# Mutating a minibinder against a Stenosarchaea RNA-binding protein

The target was an RNA-binding protein from the Stenosarchaea group, or possibly one domain of it.

Target sequence: MRVKKRRFLRERQRRHVLAELKRYLPEGVCFDEARLELVELERSPLGLVLVDGEPLVLMVDERAVPSLRCALEFGIRRGEVVVDAGAVRHVVNGADIMAPGVVRADEDIVRGDVVYVKEEVHGKFLCVGEALVDGPSLRGERGRVVKNIHHVGDELWKLEL

Starting binder sequence: MIAFPFASERDAERMAELIARYDAARAQLIRAARNGGRVSRAERRRLRRLLDEFVELFASYQQ

Here is the predicted structure of the unmutated complex.
Amino acid sequence: MRVKKRRFLRERQRRHVLAELKRYLPEGVCFDEARLELVELERSPLGLVLVDGEPLVLMVDERAVPSLRCALEFGIRRGEVVVDAGAVRHVVNGADIMAPGVVRADEDIVRGDVVYVKEEVHGKFLCVGEALVDGPSLRGERGRVVKNIHHVGDELWKLEL
Amino acid sequence: MIAFPFASERDAERMAELIARYDAARAQLIRAARNGGRVSRAERRRLRRLLDEFVELFASYQQ
């Protein structure tokens, strides 16, 4: 995976990114004083926004959300999906999340939302995904419920900037 | 206590140790940031290295 190009965000796009991040970031966590730099990637629909050089924002379909590293470092306040210990090896290999593996999920999740998959043992986020159903339907006996977009240890995770 | 279904107890113990070290370092970093202090580049690199170590251990769970 290689960087296609990098540029600092202008004021309008900067404000947009910061506003979108507020939905996810815990109170007291903000990047208002940071320089924001967009990184476009070759052969990937995903992008990154660097916060004072740190890859803390993920761009998904024009949406700005906390990156997986940001979620691990700072936490998130919405979009949480918790999977059982048995699911961990599948998630870290890029597998989608199946309903039987879900222990808990935020009920206000809407189909299409970016969500953060964490494991139940230590509470560490392993994956950024897309909800395929609404929050109340994420748990169940069968079915694929979260698409795995990006996970710890994948090419994007390993990218050096 | 709930634990990962590792084939090796040593790997499970190593994972728990890395997580504890990461959580402690992260808590100090978050506390400094919330009090208006600057988060040093060295502290961020240490957190990043700890995180990469336990991610590598997660990858080994398949074996």
């Amino acid at each position: 995976m290689r960087v296609k190009k990098r540029r600092f965000l202008r004021e309008r796009q900067r404000r947009h990114v910061l506003a979108e991040l507020k939905r996810y970031l815990p109170e007291g966590v903000c990047f208002d004083e940071a320089r924001l730099e967009l990184v476009e990637l070759e052969r990937s629909p995903l992008g990154l926004v660097l916060v004072d050089g740190e890859p803390l924002v993920l761009m998904v379909d024009e949406r700005a959300v906390p990156s997986l590293r940001c979620a691990l470092e700072f936490g998130i306040r919405r979009g949480e999906v918790v999977v059982d210990a048995g699911a961990v090896r599948h998630v870290v290999n890029g597998a989608d999340i199946m309903a039987p593996g879900v222990v808990r999920a935020d009920e206000d999740i809407v189909r299409g939302d970016v969500v953060y998959v964490k494991e139940e043992v230590h509470g560490k986020f392993l994956c950024v995904g897309e909800a395929l159903v609404d929050g109340p339907s994420l748990r169940g006996e069968r079915g694929r419920v979260v698409k795995n977009i990006h996970h710890v240890g994948d090419e994007l995770w390993k990218l050096e900037l | 206590m709930i634990a990962f279904p590792f084939a090796s107890e040593r790997d499970a113990e190593r994972m728990a140790e890395l997580i504890a070290r990461y959580d402690a370092a992260r808590a100090q970093l978050i506390r400094a940031a919330r009090n208006g202090g600057r988060v040093s580049r060295a502290e961020r690199r240490r957190l990043r290295r700890l995180l990469d170590e336990f991610v590598e251990l997660f990858a080994s769970y398949q074996q």

All structures and binding effects here were predicted by a model, and none should be taken as an experimental finding.

## The binder's two helices

Design 1 applied N35->R/Y61->I to the starting binder, the first baseline. Neither N35 in helix 1 nor Y61 in helix 2 had a steady contact with the target. The variant's predicted affinity was about the same as the baseline's. The new side chains found no lasting partners either, which probably explained the indifference, and the baseline stood.

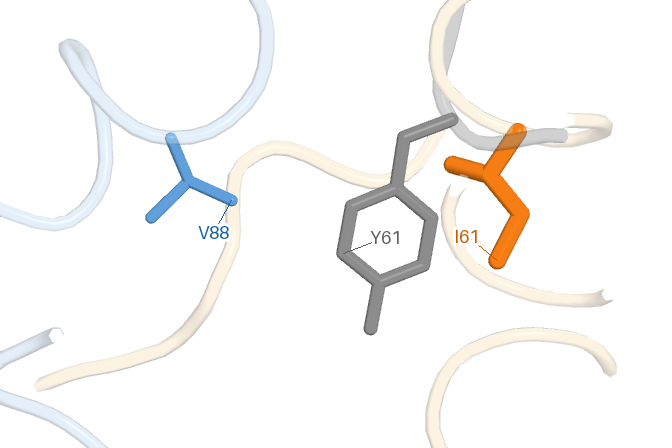
Y61->I near target V88, with the old side chain in gray, the new one in orange and the target's residues in blue. In every panel, a dashed line is a polar contact in that particular model; the discussion ignores those that don't recur across predictions.

Design 2 tried I19->K/F54->Y. In helix 1, I19 lay against target H122 and K124, while F54 reached K124 from helix 2. Under these mutations, the modelled interface became weaker. No reliable bound arrangement emerged, and the pair was dropped. A lysine beside target K124 could have brought charge repulsion, but this design alone could not separate the two mutations.

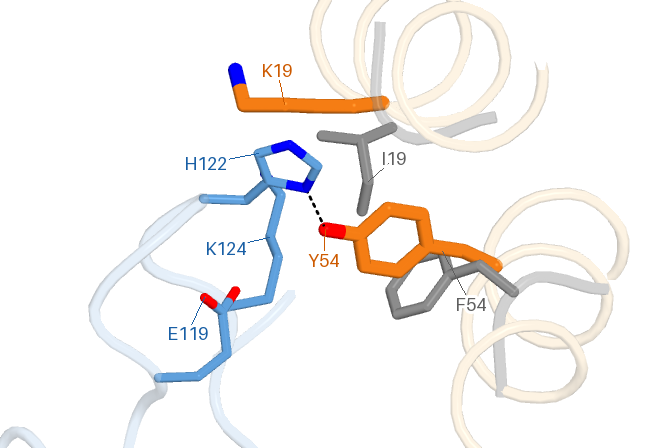
F54->Y and I19->K with target E119, H122 and K124.

Design 3 was A33->H/L51->M. A33 in helix 1 had no steady partner, and L51 in helix 2 rested on target L72 and W157. Predicted binding was greatly enhanced, and this became the baseline. H33 reached target F31 and F74, while M51 kept the leucine's partners and added K124 and V152. Binder R48 also gained contact with target W157 and a salt bridge to E160, though V55 and F58 each lost a contact. Both the histidine ring and the flexible methionine plausibly covered more nonpolar surface, but neither was tested alone.

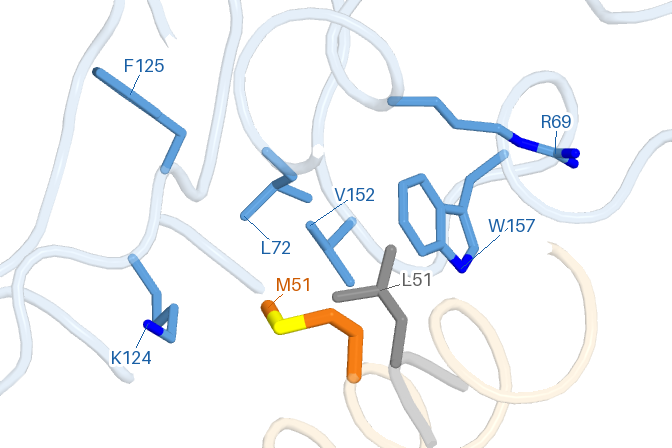
L51->M among target R69, L72, K124, F125, V152 and W157.

Design 4 made R41->K in helix 2, where the arginine formed a salt bridge with target E54. Computed binding stayed roughly put. The lysine lost the bridge and only grazed target L161, suggesting that this ion pair contributed little. The baseline kept R41.

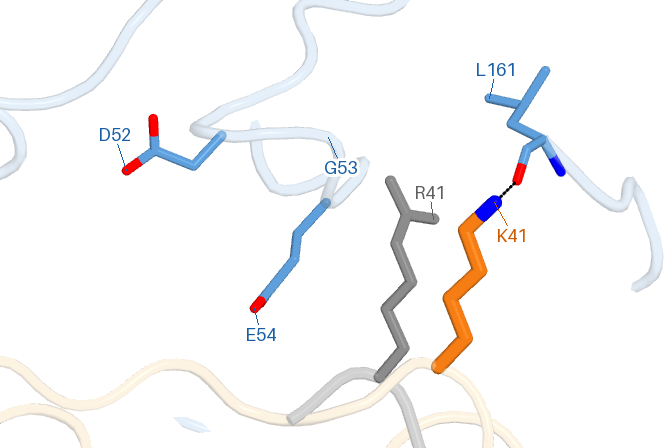
R41->K near target D52, G53, E54 and L161.

## Around target L72 and E73, and the end of helix 2

Design 5 introduced R26->W/F58->L. From helix 1, R26 hydrogen-bonded to the backbone of target L72 and E73 and leaned on E73, while F58 in helix 2 touched target V88. Predicted affinity fell far below the baseline's, and the model could not place the binder with confidence. Tryptophan may have been too bulky and rigid to reproduce those bonds, although the smaller residue at 58 could also have mattered.

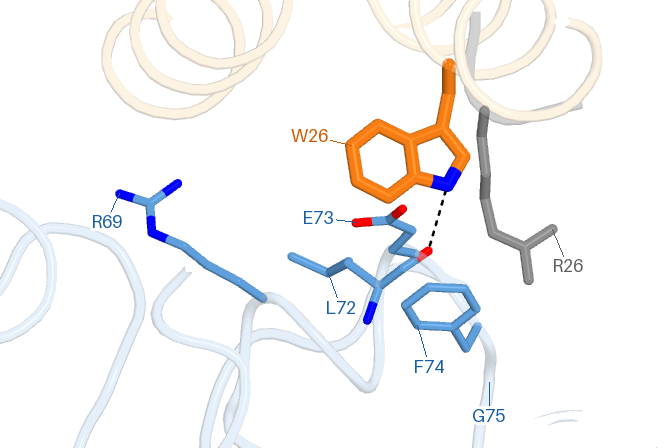
R26->W beside target R69, L72, E73 and F74.

Design 6 tested L47->R/Q62->V, both in helix 2. L47 sat against target E73, and Q62 just brushed target R89. The interface was predicted to weaken, so the baseline held. R47 formed a salt bridge with E73, and V62 met target R89 and N93. Other contacts shifted too, with binder R44 no longer lying against target E54 and E73, nor Y22 against K124. The new bridge may have displaced useful packing, though the valine's share was unknown.

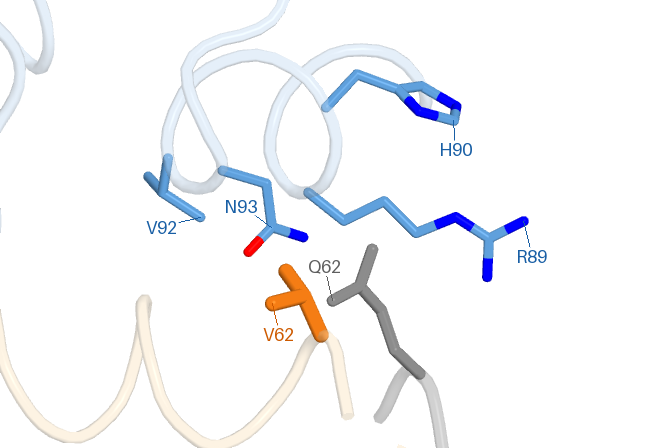
Q62->V near target R89, H90, V92 and N93.

Design 7 combined R26->A/R38->Y. R26 supplied the hydrogen bonds to the target's L72 and E73 backbone, whereas R38, in the loop between the helices, only skimmed the target's D52. Modelled binding was sharply diminished. Neither replacement held a steady contact, and binder Y22, R44 and F54 each lost one. Since R38 had done so little, the missing bonds at 26 were the likelier cause.

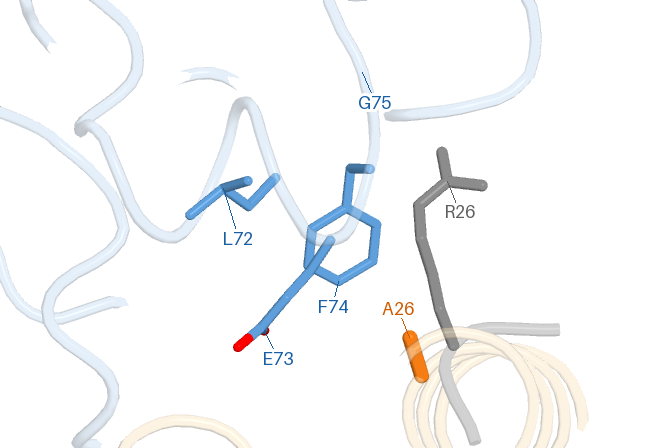
R26->A beside target L72, E73, F74 and G75.

Design 8 changed the same backbone-binding arginine alone, with R26->M. Predicted binding went down steeply, and no dependable pose was found. Methionine is long and flexible like arginine, but its side chain cannot donate a hydrogen bond. Length alone apparently did not satisfy this site, and R26 stayed in the baseline.

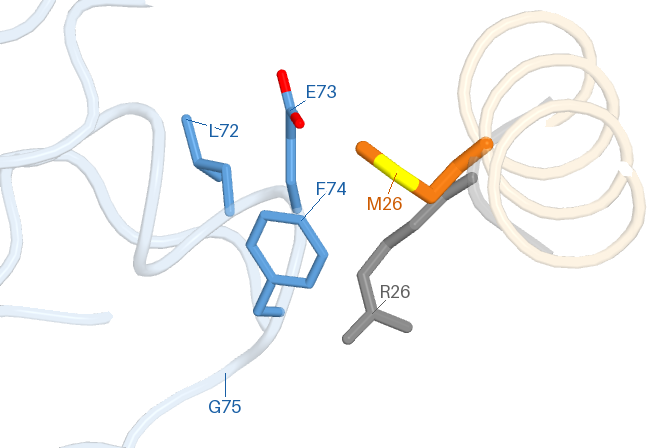
R26->M beside target L72, E73, F74 and G75.

## The patch around target H122 and K124

Design 9 made I19->W, replacing the isoleucine that lay against target H122 and K124. The variant's computed affinity was much lower than the baseline's. Tryptophan touched the same two residues, but farther away binder L29 and R44 lost packing against target E73, and R48 against W157. The large ring perhaps shifted the whole binder, so that a locally acceptable fit cost contacts elsewhere.

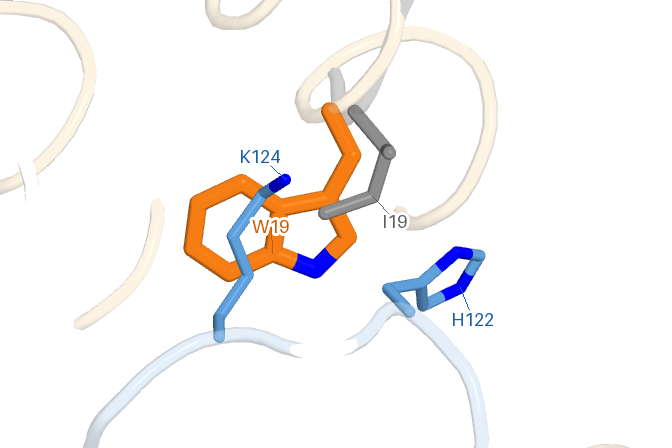
W in place of I at binder position 19 (I19->W), against target H122 and K124.

Design 10 applied F54->Y on its own. In the current baseline, F54 rested on target E119. The modelled interface became stronger, and this design took over as the baseline. Y54 hydrogen-bonded to target E119 and H122 and lay against both, as well as K124. The added hydroxyl seemed to suit these polar neighbours while the ring preserved the packing. In hindsight, I19->K was the likelier problem in design 2, although that pair had been tested on an earlier baseline.

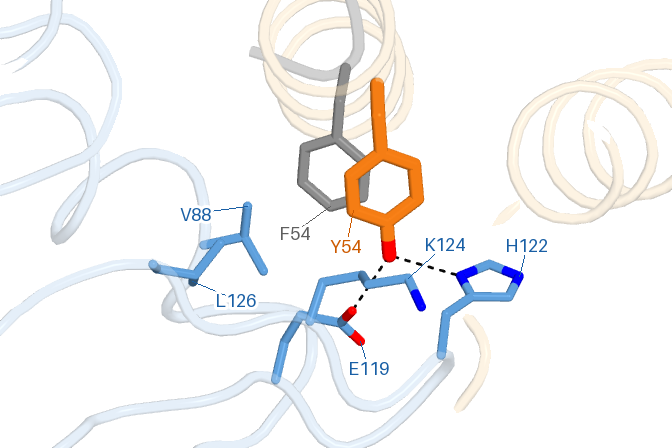
F54->Y among target V88, E119, H122, K124 and L126.

Design 11 was F4->W/Y54->W. F4, in the N-terminal loop, touched target V121, and Y54 made the hydrogen bonds to target E119 and H122. Predicted binding was diminished, leaving the baseline unchanged. W4 spread across target A85, V88, E119, V121 and H122, but W54 met only L126, and binder R44, R48 and M51 each gave up a contact. Broader packing by the loop probably failed to make up for the tyrosine's bonds, though the two effects were not separated.

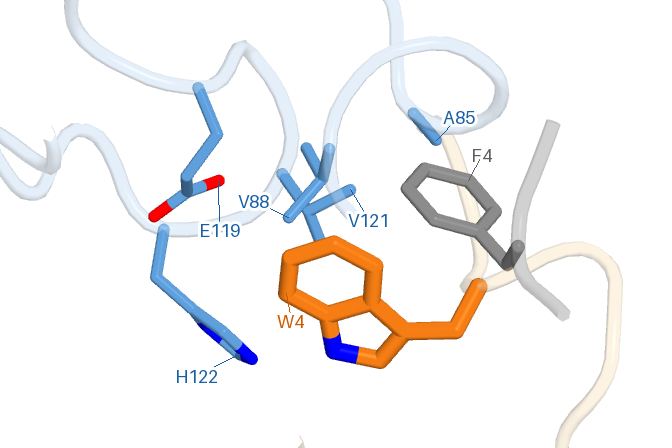
F4->W with target A85, V88, E119, V121 and H122, with the old binder laid onto the new pose.

Design 12 brought I19->V/R26->Q to helix 1. I19 touched target H122 and K124, and R26 bonded to the backbone of target L72 and E73. Computed binding went up, and both mutations entered the baseline. V19 touched only H122, while Q26 kept the arginine's backbone bonds and its contact with E73. Glutamine's amide can donate hydrogen bonds without carrying a charge, so position 26 appeared to need a well-placed donor rather than a cation. The contacts did not reveal which mutation produced the gain.

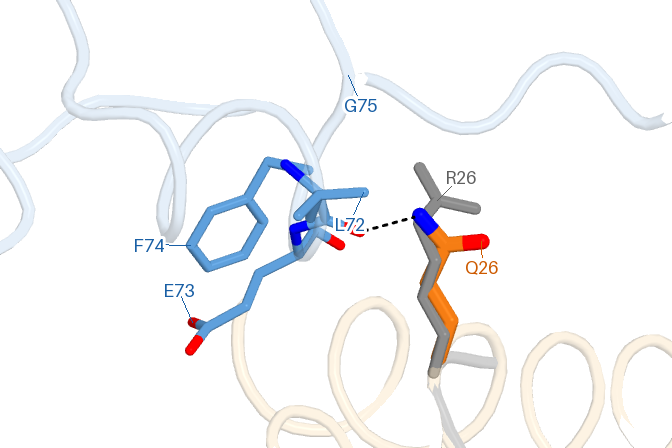
R26->Q beside target L72, E73, F74 and G75.

## The N-terminal loop and the flanks of the helices

Design 13 tried P5->F/L47->K. P5 in the loop nestled against target A85 and V121, and L47 now made only slight contact with target E73. Predicted affinity was far lower than the baseline's. F5 kept only A85, and K47 formed a salt bridge with E73. Binder F6 lost target H122, L29 lost F74, and Y22 lost its hydrogen bond to the L72 backbone. Removing proline may have loosened the loop, and for a second time a bridge from position 47 came with a poorer design.

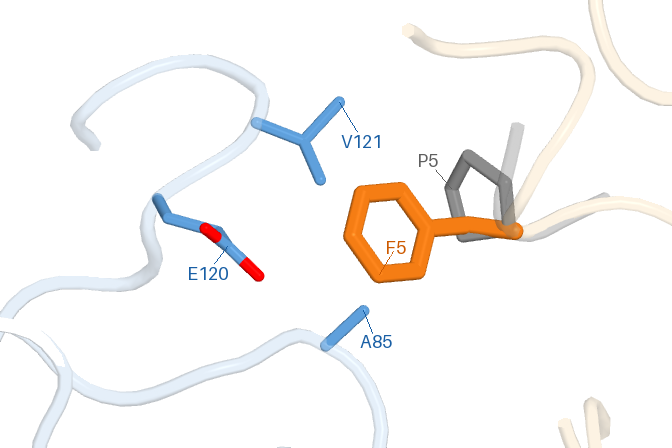
P5->F near target A85, E120 and V121.

Design 14 tested I30->M/L47->A. I30 in helix 1 lay against target F74, and L47 grazed target E73. The interface was predicted to become much weaker. M30 still reached F74, while A47 had no steady partner. Binder R45 and Q62 gained polar contacts, but Y22 and Q26 lost their hydrogen bonds to the target backbone. Either mutation might have altered how helix 1 was seated, and the baseline kept both original residues.

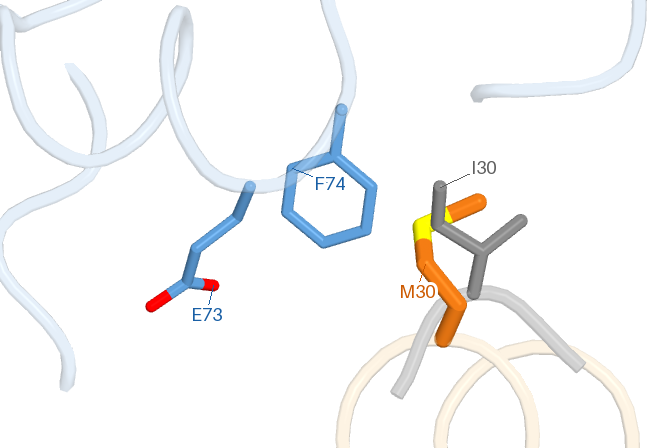
I30->M beside target E73 and F74.

Design 15 made D52->E in helix 2, where the aspartate hydrogen-bonded to target W157. Modelled binding was essentially preserved. Glutamate kept the bond and added some packing against W157, and binder Y22 gained contact with target L72. Either acid seemed able to serve the tryptophan, and the baseline retained D52.

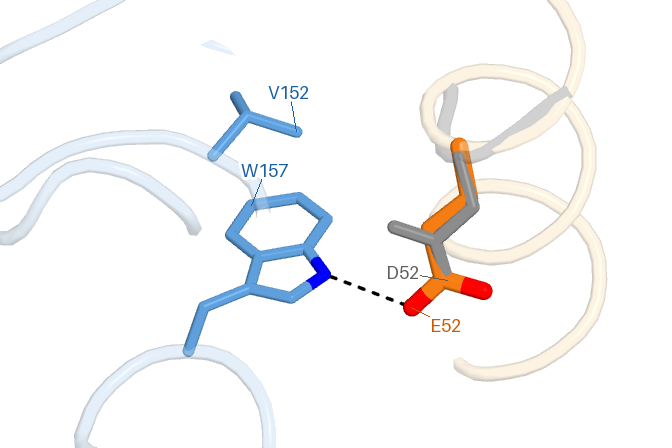
D52->E near target V152 and W157.

Design 16 was I2->K, at a loop residue that touched target E120. Predicted binding stayed about where it was. The lysine formed no steady contact, despite its charge being opposite to that of E120, and binder A59 lost touch with target R89. These peripheral contacts evidently counted for little, and the mutation was not kept.

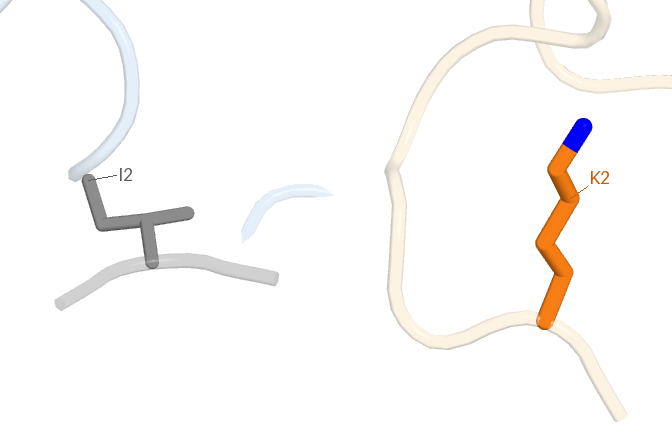
I2->K, with the old binder laid onto the new pose and no target residue close enough to be drawn.

Design 17 combined L29->E/R41->A. L29 in helix 1 rested on target E73 and F74, and R41 formed its salt bridge with target E54. The variant's expected affinity was far below the baseline's. E29 lost F74 and placed a negative charge near target E54 and E73, while A41 had no steady contact and binder R44 lost packing against E73. Repulsion at 29 was the likelier cause, since design 4 had tolerated losing the R41 bridge.

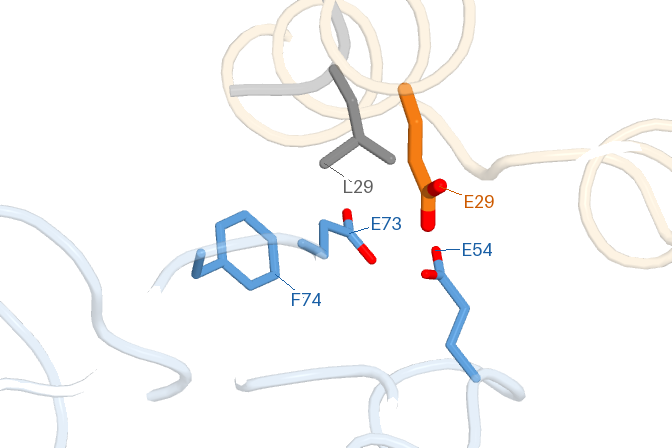
L29->E near target E54, E73 and F74.

Design 18 applied F4->L/Y22->M. F4 had no steady contact in this baseline, while Y22 in helix 1 bonded to the target's L72 backbone and lay against K124. The modelled interface became neither clearly stronger nor weaker, so the baseline stood. L4 reached target V121 and H122, and M22 kept K124 but lost the hydrogen bond. Binder M15 and L47 gained contacts, whereas F6, L29 and Q26 each lost one, in Q26's case the bond to the target E73 backbone. Gains and losses may have cancelled.

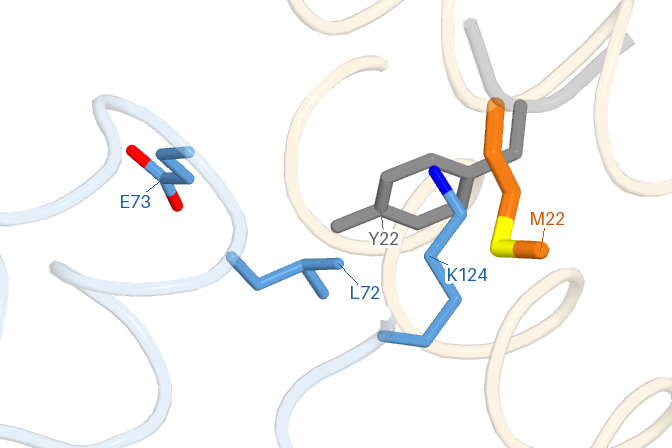
Y22->M beside target L72, E73 and K124.

Design 19 paired I2->K/R41->M, replacing the residues that touched target E120 and bridged to target E54, respectively. Predicted binding was roughly preserved, and the baseline was unchanged. K2 again lacked a steady partner, and M41 only brushed E54, further suggesting that both original contacts were dispensable.

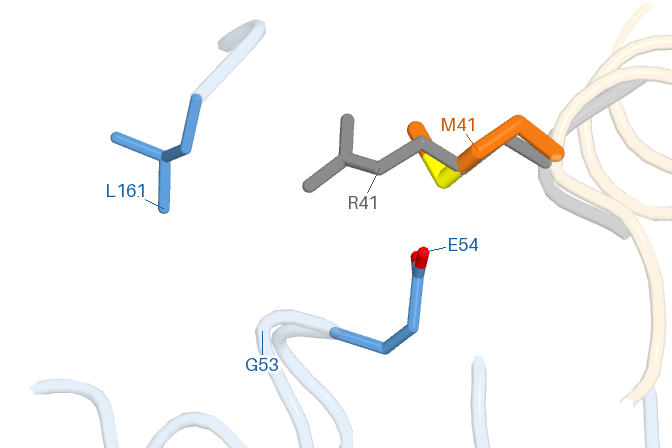
R41->M near target G53, E54 and L161.

## The interface as a whole

The best design was design 12, carrying I19->V/R26->Q/A33->H/L51->M/F54->Y. Its predicted binding was far better than the starting binder's, and its interface was modelled with confidence.

Final binder sequence: MIAFPFASERDAERMAELVARYDAAQAQLIRAHRNGGRVSRAERRRLRRLMDEYVELFASYQQ

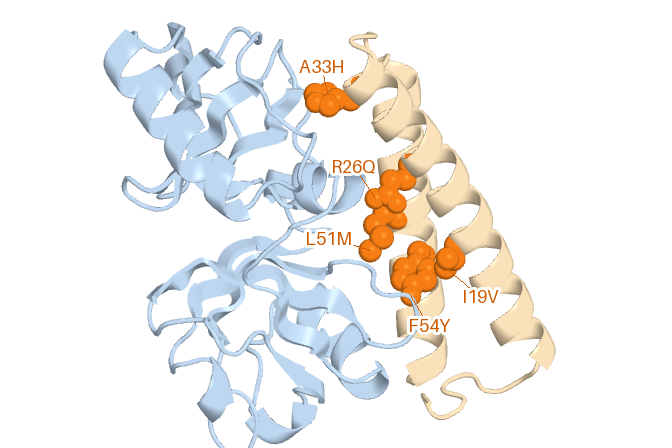
The whole final complex, with the target in pale blue, the binder in pale orange and the side chains that differ from the start as orange spheres.

In helix 1, the predictions favored a hydrogen-bond donor at binder position 26, glutamine or arginine, able to reach the backbone of target L72 and E73. They favored a compact aliphatic residue at 19 against target H122, and nonpolar L29 and I30 against target F74. H33 extended this patch to target V29 and F31 and bonded to the C30 backbone.

In helix 2, they favored tyrosine at 54, bonding to target E119 and H122, and methionine at 51 among target L72, K124, V152 and W157, although M51 shared its credit with H33. Either acid at 52 suited target W157. Binder positions 2, 35, 41 and 61 looked comparatively tolerant.

The predictions argued against tryptophan at 19 and methionine at 26. From paired mutations, and so less certainly, they also argued against lysine at 19, alanine or tryptophan at 26, an acid at 29, tryptophan at 54, and replacing P5 or L47. Overall, they favored snug packing and well-placed hydrogen bonds over added bulk or extra salt bridges to target E73.